User: The target is a Dabb family protein from Cytophagaceae: MLSPISHTAVLKFKPAVSEQEKLEFFKALKNLESISGVQKLEISKQISTKNHFEYFFSMIFDTQEIYDAYSNHSLHNEFVQTYWIPLVEDFMEIDTIKI

The starting binder is a nanobody: EVQLVESGGGVVQPGGSLRLSCAASGFISSTEALYWYRQAAGIERELIASIFGEDKKIYVDSVKGRFTISRDNSENTMYLQMNSLRAEDTGLYYCAKLAFPGSRLRSGRVDEYLVWGQGTLVTVSS

This is the structural model for those sequences.
């Protein structure tokens, strides 16, 4: 009934993060697709020089309730604390619905 | 609400050892990670180790093999065992945790979502 939610984030890694650590981060991020309701996970590298973010990802959730369940899921919370907090320097979350 | 207090810093010779402690004022769940950071003079705080649960431990390359993070959940305490200390290990050592577990991180610098202790000074004399 309501429009699906596009959950999007852009991020920059901390300066000391190695290429291997980035690969492990993206593997763990990809694994979040196993959480019920996660759709169309996309992970991309930024090529614009107009801002400092290095990478982008997006997911689609059918409803706010499904998105909230994802945000509270134990796998998500483990990912945030094990990979996001240690490796990410700066980020911006952008959640949208179609107009 | 939960406060963190570091202890165990001091002056030590190169090659020496110190054990840092981080005491929490209240309960910390096994599903909450704990972090050690350090700050040398003129530099931003840097993450050096993290622990999730009792066995998921991550270290930056500069301390791997020399430092060991651990936690005792029954005492709400985290530890950092520092061996083979070097002059470049000198600095303020902070423990940290996510300020509001379960809150969404929306934007900005990740370190601003952490609660910090006061820091304990480690000086490795040359």
């Amino acid at each position: 009934m309501l429009s699906p939610i596009s959950h999007t984030a852009v991020l920059k890694f901390k300066p000391a993060v190695s290429e291997q650590e980035k690969l492990e981060f993206f593997k763990a991020l990809k694994n979040l697709e196993s959480i019920s309701g996660v759709q169309k996970l996309e992970i991309s590298k930024q090529i614009s020089t107009k801002n400092h973010f290095e990478y982008f990802f997006s997911m689609i959730f059918d409803t706010q309730e499904i998105y909230d369940a994802y945000s509270n899921h134990s796998l998500h919370n483990e990912f945030v604390q094990t990979y996001w907090i240690p490796l990410v320097e700066d980020f911006m979350e952008i959640d949208t619905i179609k107009i | 609400e939960v406060q963190l207090v570091e202890s165990g810093g001091g002056v030590v010779q190169p090659g020496g050892s110190l054990r840092l402690s981080c005491a929490a004022s209240g309960f910390i769940s096994s599903t909450e990670a704990l972090y050690w950071y350090r700050q040398a003079a003129g530099i931003e705080r840097e993450l050096i180790a993290s622990i999730f649960g009792e066995d998921k431990k991550i270290y930056v390359d500069s301390v791997k093999g020399r430092f060991t993070i651990s936690r005792d959940n029954s005492e709400n305490t985290m530890y950092l065992q520092m061996n083979s200390l070097r002059a470049e290990d000198t600095g303020l050592y902070y423990c940290a945790k996510l300020a509001f577990p379960g809150s969404r991180l929306r934007s900005g610098r990740v370190d601003e979502y952490l609660v910090w202790g006061q820091g304990t000074l480690v000086t490795v004399s040359s």

How does it sit?

Advisor: Every structure and effect on binding described here is computed, not measured. Numbering runs sequentially along each chain, without an antibody scheme. The binder's CDR3 pairs backbone to backbone with the target strand at Glu89, Phe91 and Glu93, flanked by salt bridges. CDR1 hydrogen-bonds to the target's helical Gln81, while CDR2 reaches nearby Glu78.

User: What does Arg106Ile do in CDR3?

Advisor: It is predicted to be harmless, and the start remains the baseline, the design each mutant is built on and compared with. The backbone bond to target Glu93 survives, although binder Ser107 loses its own bond to that residue.

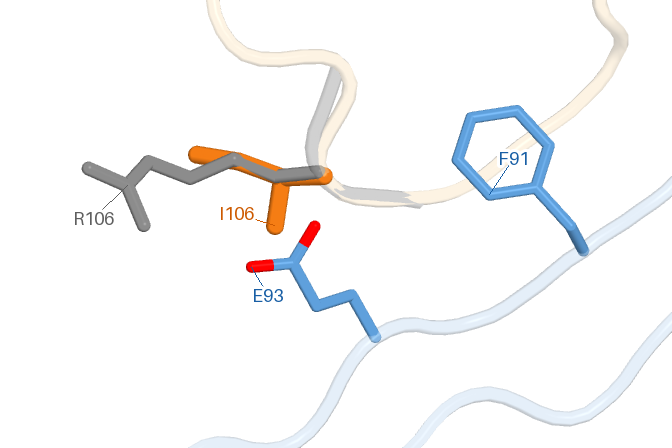
Arg106Ile near target Phe91 and Glu93, with the old side chain gray, the new one orange and target residues blue. In every panel, a dashed line is a polar contact in that particular model; only those that persist from model to model count as bonds in the text.

User: And Ala33Gln in CDR1 with Ser107Val in CDR3?

Advisor: The modelled interface deteriorates sharply, so neither is kept. Gln33 adds contact with target Thr82, but binder Tyr35 and Phe52 lose packing against target Pro86 and Gln81, respectively, suggesting crowding. Valine also lacks the hydroxyl that bonded to the target's Glu93 backbone. Either swap could be responsible.

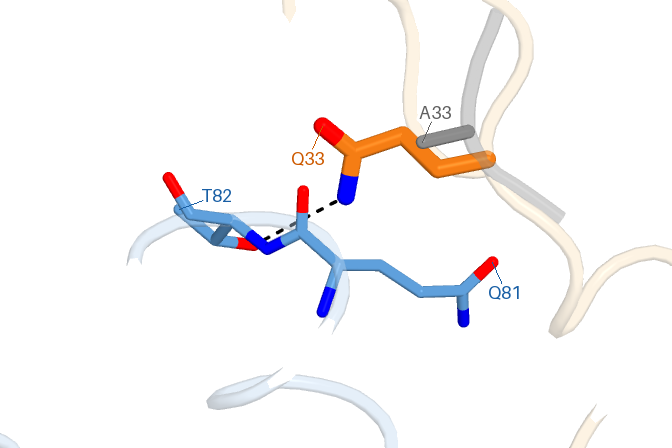
Ala33Gln beside target Gln81 and Thr82.

User: What about Tyr35Trp in CDR1 with Leu105Thr in CDR3?

Advisor: This pair is predicted to destabilize the complex and is dropped. Tryptophan touches target Gln81 and Ile85 but gives up tyrosine's bond to the Gln81 backbone and its contact with Pro86. The shorter Thr105 hardly reaches target Phe91, and binder Arg104 loses its salt bridge to target Asp95.

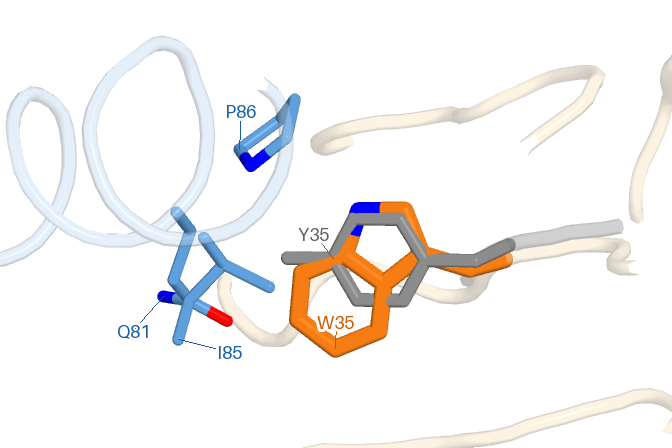
Tyr35Trp with target Gln81, Ile85 and Pro86.

User: How about Thr31Asp in CDR1 with Phe100Glu in CDR3?

Advisor: They are predicted to be tolerated, leaving the baseline unchanged. Position 31 bonds to target Gln81 through its backbone, which aspartate also supplies, and neither residue at 100 has a lasting target contact.

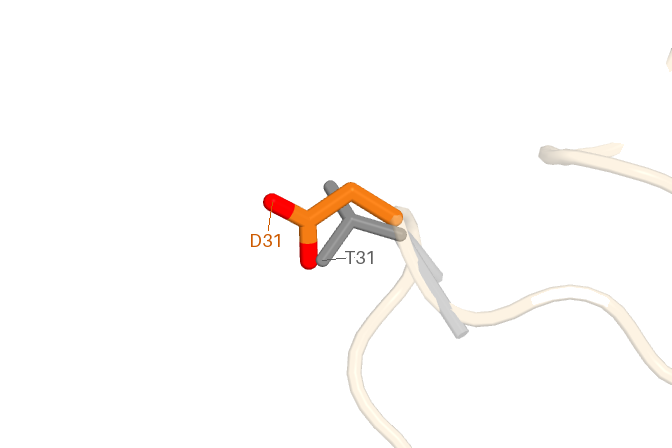
Thr31Asp, with no target residue close enough to draw.

User: What happens with Gly102Pro in CDR3?

Advisor: The modelled interface improves, making this the baseline. Glycine has no stable contact, whereas proline rests against the target helix at Asn77, Val80 and Gln81. Binder Leu98 and Ser103 also gain contacts with target Ile85 and Ser71, respectively, though the salt bridge to target Asp95 goes. The ring probably fills empty space and may stiffen the loop.

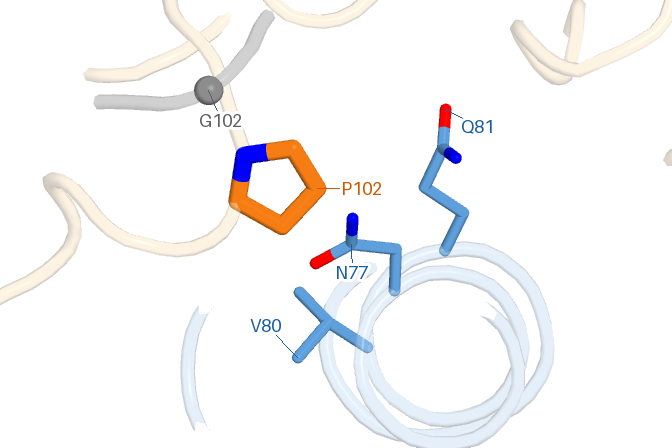
Gly102Pro by target Asn77, Val80 and Gln81, with the old binder laid onto the new pose.

User: And Arg106Thr with Tyr113Asn, both in CDR3?

Advisor: Together they are predicted to stabilize the complex, and both carry forward. Position 106 loses its backbone bond and a salt bridge to target Glu93, Asn113 only grazes target Phe91 where tyrosine packed, and binder Ser107 leaves target Met92. Meanwhile, binder Phe52 gains target Thr82 and binder Leu105 gains target Val80. The loops may settle better, but the contacts alone hardly explain the gain.

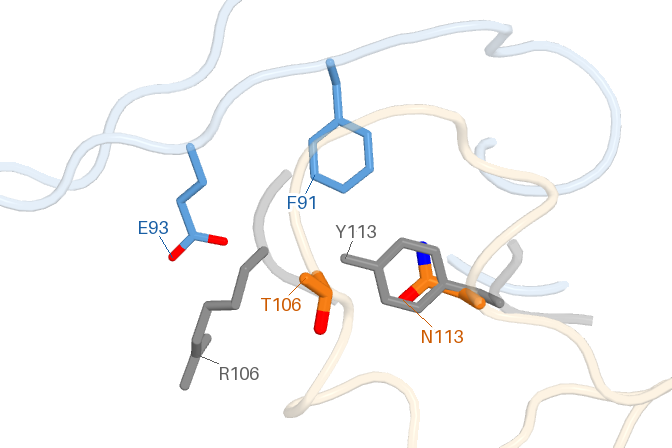
Arg106Thr and Tyr113Asn near target Phe91 and Glu93.

User: What if Thr106Arg puts the arginine back?

Advisor: The predicted effect is neutral, so threonine stays. Both residues merely brush target Phe91. This points to Tyr113Asn as the source of the preceding gain.

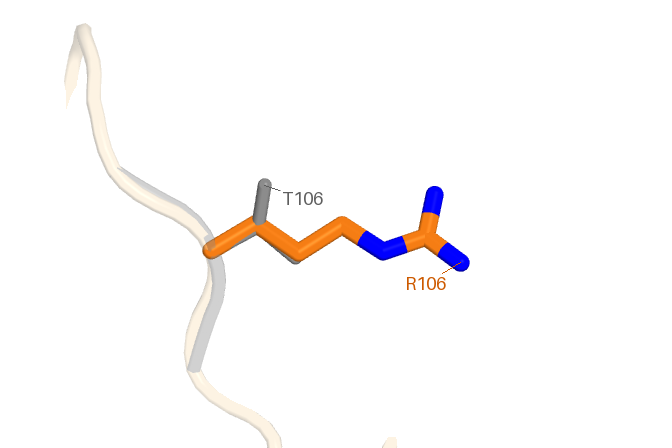
Thr106Arg, with no target residue within drawing range.

User: What does Ser107Arg do next door?

Advisor: It is predicted to be harmful, so serine stays. Arginine lies against target Met92 but loses serine's bond to the Glu93 backbone. Binder Thr106 picks up a backbone bond there, yet binder Leu105 parts from target Val80. A small hydroxyl seems better suited to this strand.

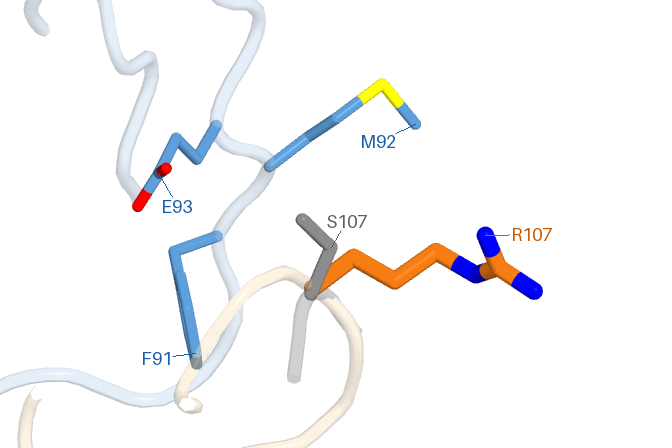
Ser107Arg beside target Phe91, Met92 and Glu93.

User: And Ala33Ser with Ser103Asn in CDR3?

Advisor: The modelled interface holds steady, and so does the baseline. Ser33 keeps alanine's contacts with target Gln81. Asn103 retains contacts with target Ser71 and Asn72 and adds a bond to the Ser71 backbone. Some packing appears elsewhere while binder Phe52 leaves target Gln81, so the changes may cancel.

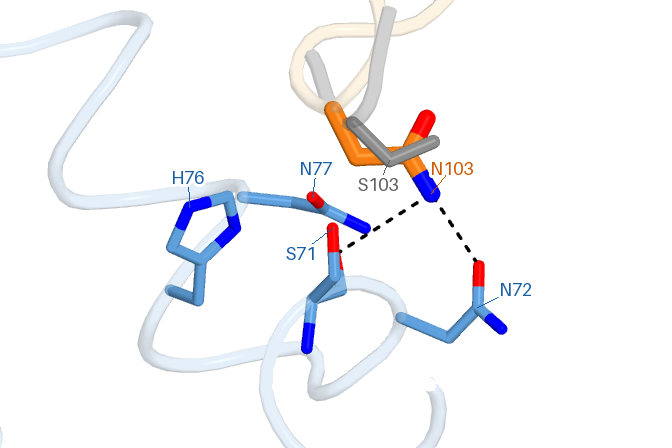
Ser103Asn among target Ser71, Asn72, His76 and Asn77.

User: How does Ile58Tyr in CDR2 fare with Thr106Arg?

Advisor: This mutant is predicted to be advantageous and becomes the baseline. Isoleucine scarcely reaches target Thr82, whereas tyrosine lies against target Glu21, Pro86 and Leu87 and hydrogen-bonds to Glu21. That apparently outweighs binder Asp61 coming near the same negative charge. Position 106 still only skims target Phe91, and its swap alone is neutral, so tyrosine probably earns the credit.

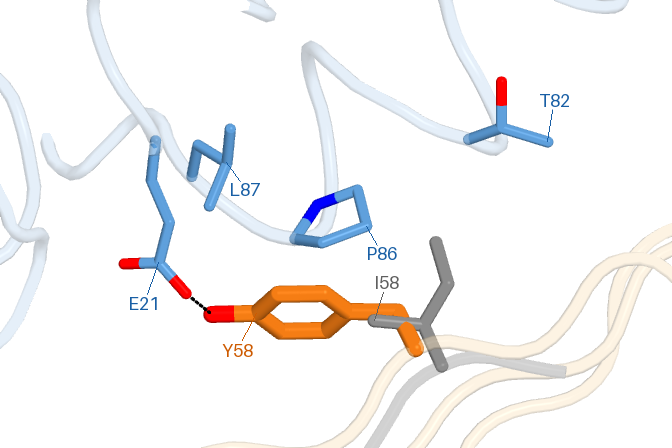
Ile58Tyr with target Glu21, Thr82, Pro86 and Leu87.

User: What about Tyr35Trp with Phe52Glu in CDR2?

Advisor: The pair is predicted to be damaging and is set aside. Trp35 again loses the bond to target Gln81 and the contact with Pro86. Glu52 trades aromatic packing on target Glu78, Gln81 and Thr82 for hydrogen bonds to the latter two, and binder Tyr58 loses its packing too. The polar contacts seem insufficient compensation.

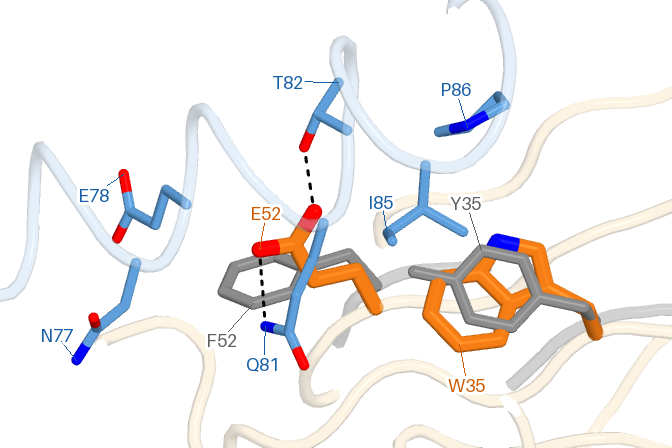
Phe52Glu and Tyr35Trp by target Asn77, Glu78, Gln81, Thr82, Ile85 and Pro86.

User: And Ala33Asp with Gly108Arg in CDR3?

Advisor: They are predicted to destabilize the complex severely, and neither is kept. Asp33 still bonds to target Gln81, but the backbone bonds from binder positions 31 and 33 disappear, as does packing on target Pro86 and Glu78. Arg108 keeps glycine's backbone pairing with target Phe91. Charge at 33 or bulk at 108 could be shifting the binder.

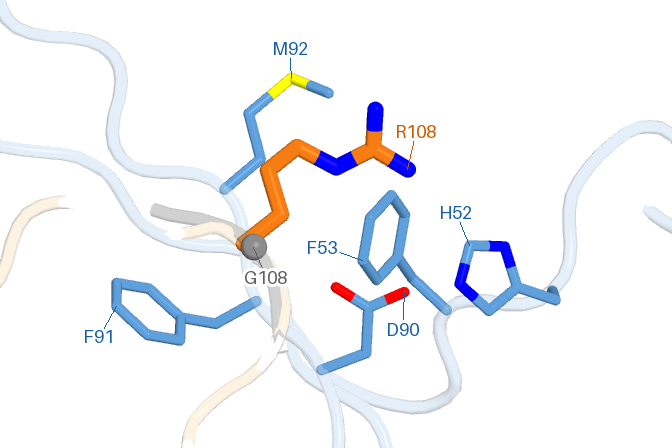
Gly108Arg among target His52, Phe53, Asp90, Phe91 and Met92.

User: What does Arg106Lys do?

Advisor: It is predicted to be harmless, with arginine retained. Either side chain has only glancing contact with target Phe91, consistent with a permissive position.

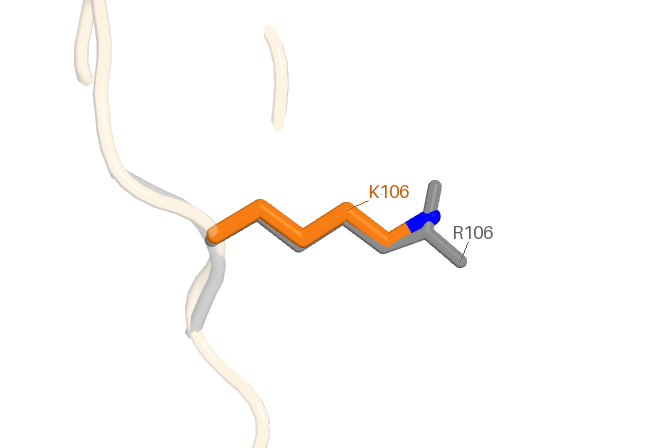
Arg106Lys, with no target residue near enough to show.

User: How about Ala33His with Leu98Tyr in CDR3?

Advisor: The modelled interface deteriorates greatly, so the baseline stands. His33 adds contact with target Thr82, while Tyr98 keeps target Ile85 but loses Gln81. Binder Tyr35 leaves target Pro86, and binder Phe52 leaves target Glu78 and Gln81, though CDR3 gains contacts with target Asn72 and Asp90. Crowding at 33 is again plausible, but not isolated.

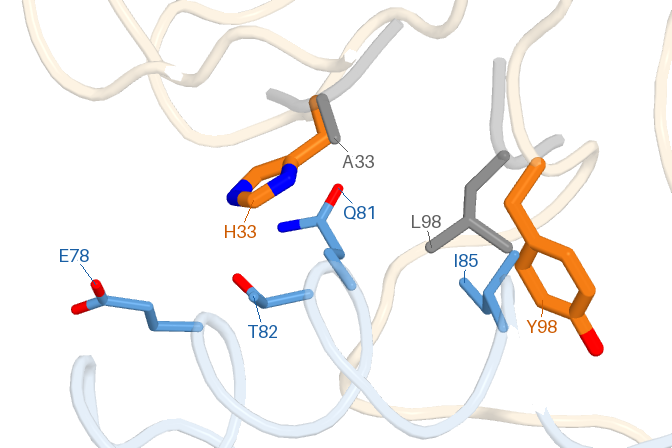
Ala33His and Leu98Tyr near target Glu78, Gln81, Thr82 and Ile85.

User: And Tyr59Phe in CDR2?

Advisor: This swap is predicted to be tolerated, without displacing the baseline. Both rings just graze target Glu21, so the hydroxyl appears dispensable.

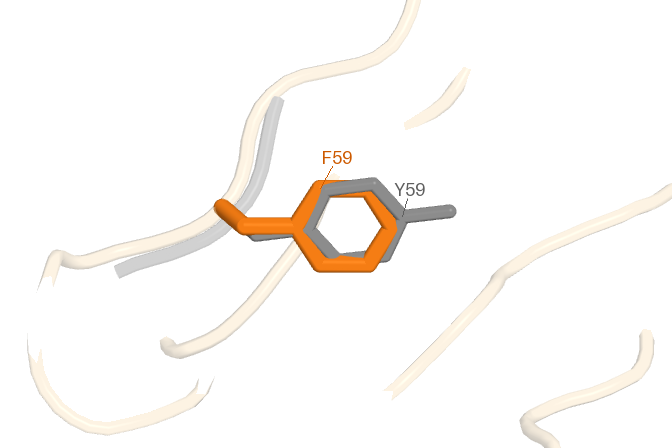
Tyr59Phe, with no target residue in drawing range.

User: What about Phe52Met with Leu114Ala in CDR3?

Advisor: They are predicted to be very harmful and are dropped. In the baseline, Phe52 covers target Glu78, Gln81 and Thr82, while Leu114 hardly meets target Ile85. The mutant cannot be placed reliably, so its contacts offer no explanation. Losing the ring or support for the loop might matter.

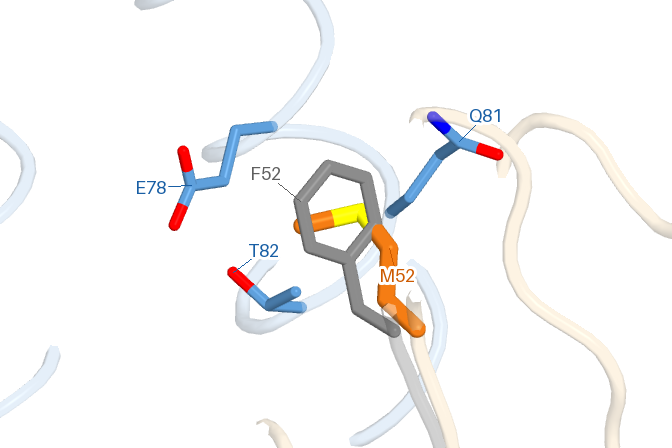
Phe52Met by target Glu78, Gln81 and Thr82, with the mutant laid onto the baseline's pose.

User: And Thr31Asp with Lys56Thr in CDR2?

Advisor: The modelled interface is about as good as before, and the baseline stays. Asp31 preserves the backbone bond to target Gln81. Thr56 still touches target Thr82 but loses lysine's salt bridge to Glu78, suggesting that this bridge contributes little.

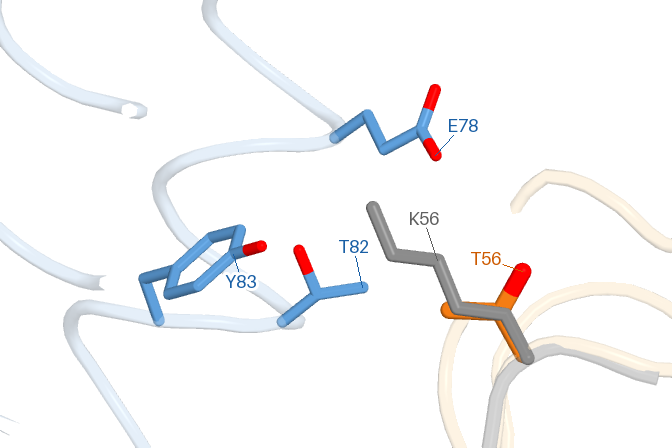
Lys56Thr near target Glu78, Thr82 and Tyr83.

User: Which design comes out best, and what does this target want?

Advisor: The best carries Ile58Tyr, Gly102Pro and Tyr113Asn, and its predicted complex is far better than the starting one: EVQLVESGGGVVQPGGSLRLSCAASGFISSTEALYWYRQAAGIERELIASIFGEDKKYYVDSVKGRFTISRDNSENTMYLQMNSLRAEDTGLYYCAKLAFPPSRLRSGRVDENLVWGQGTLVTVSS

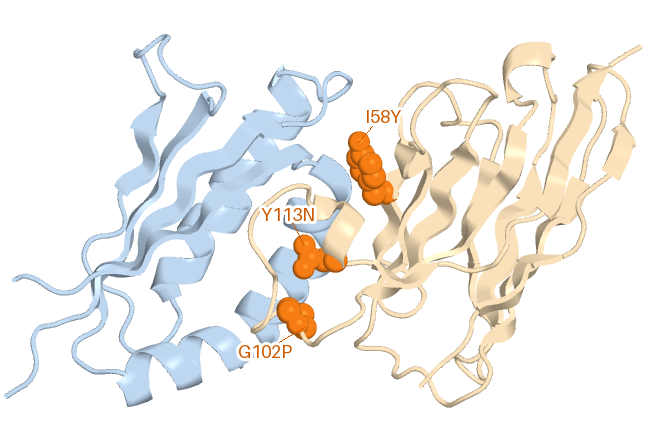
The whole final complex, target pale blue and binder pale orange, with side chains that differ from the start as orange spheres.

The predictions favor a binder that covers the target's helical surface while pairing with its strand. On the helical side, they favor proline at 102 against target Asn77, Val80 and Gln81, and tyrosine at 58 reaching target Glu21, Pro86 and Leu87. Binder Tyr35 and Phe52 supply further aromatic packing, and Leu98 and Leu105 add nonpolar contact.

Along the strand, they favor a small hydroxyl at binder 107, backbone pairing through Gly108 and Val110, and apparently asparagine over tyrosine at 113. Binder positions 31, 56, 59, 100, 103 and 106 accept the swaps tried.

They argue against arginine at 107 and, with less certainty because the swaps come in pairs, against tryptophan at 35, removing the ring at 52, or anything larger than alanine or serine at 33. Added contacts seem to help only when the surrounding packing largely survives.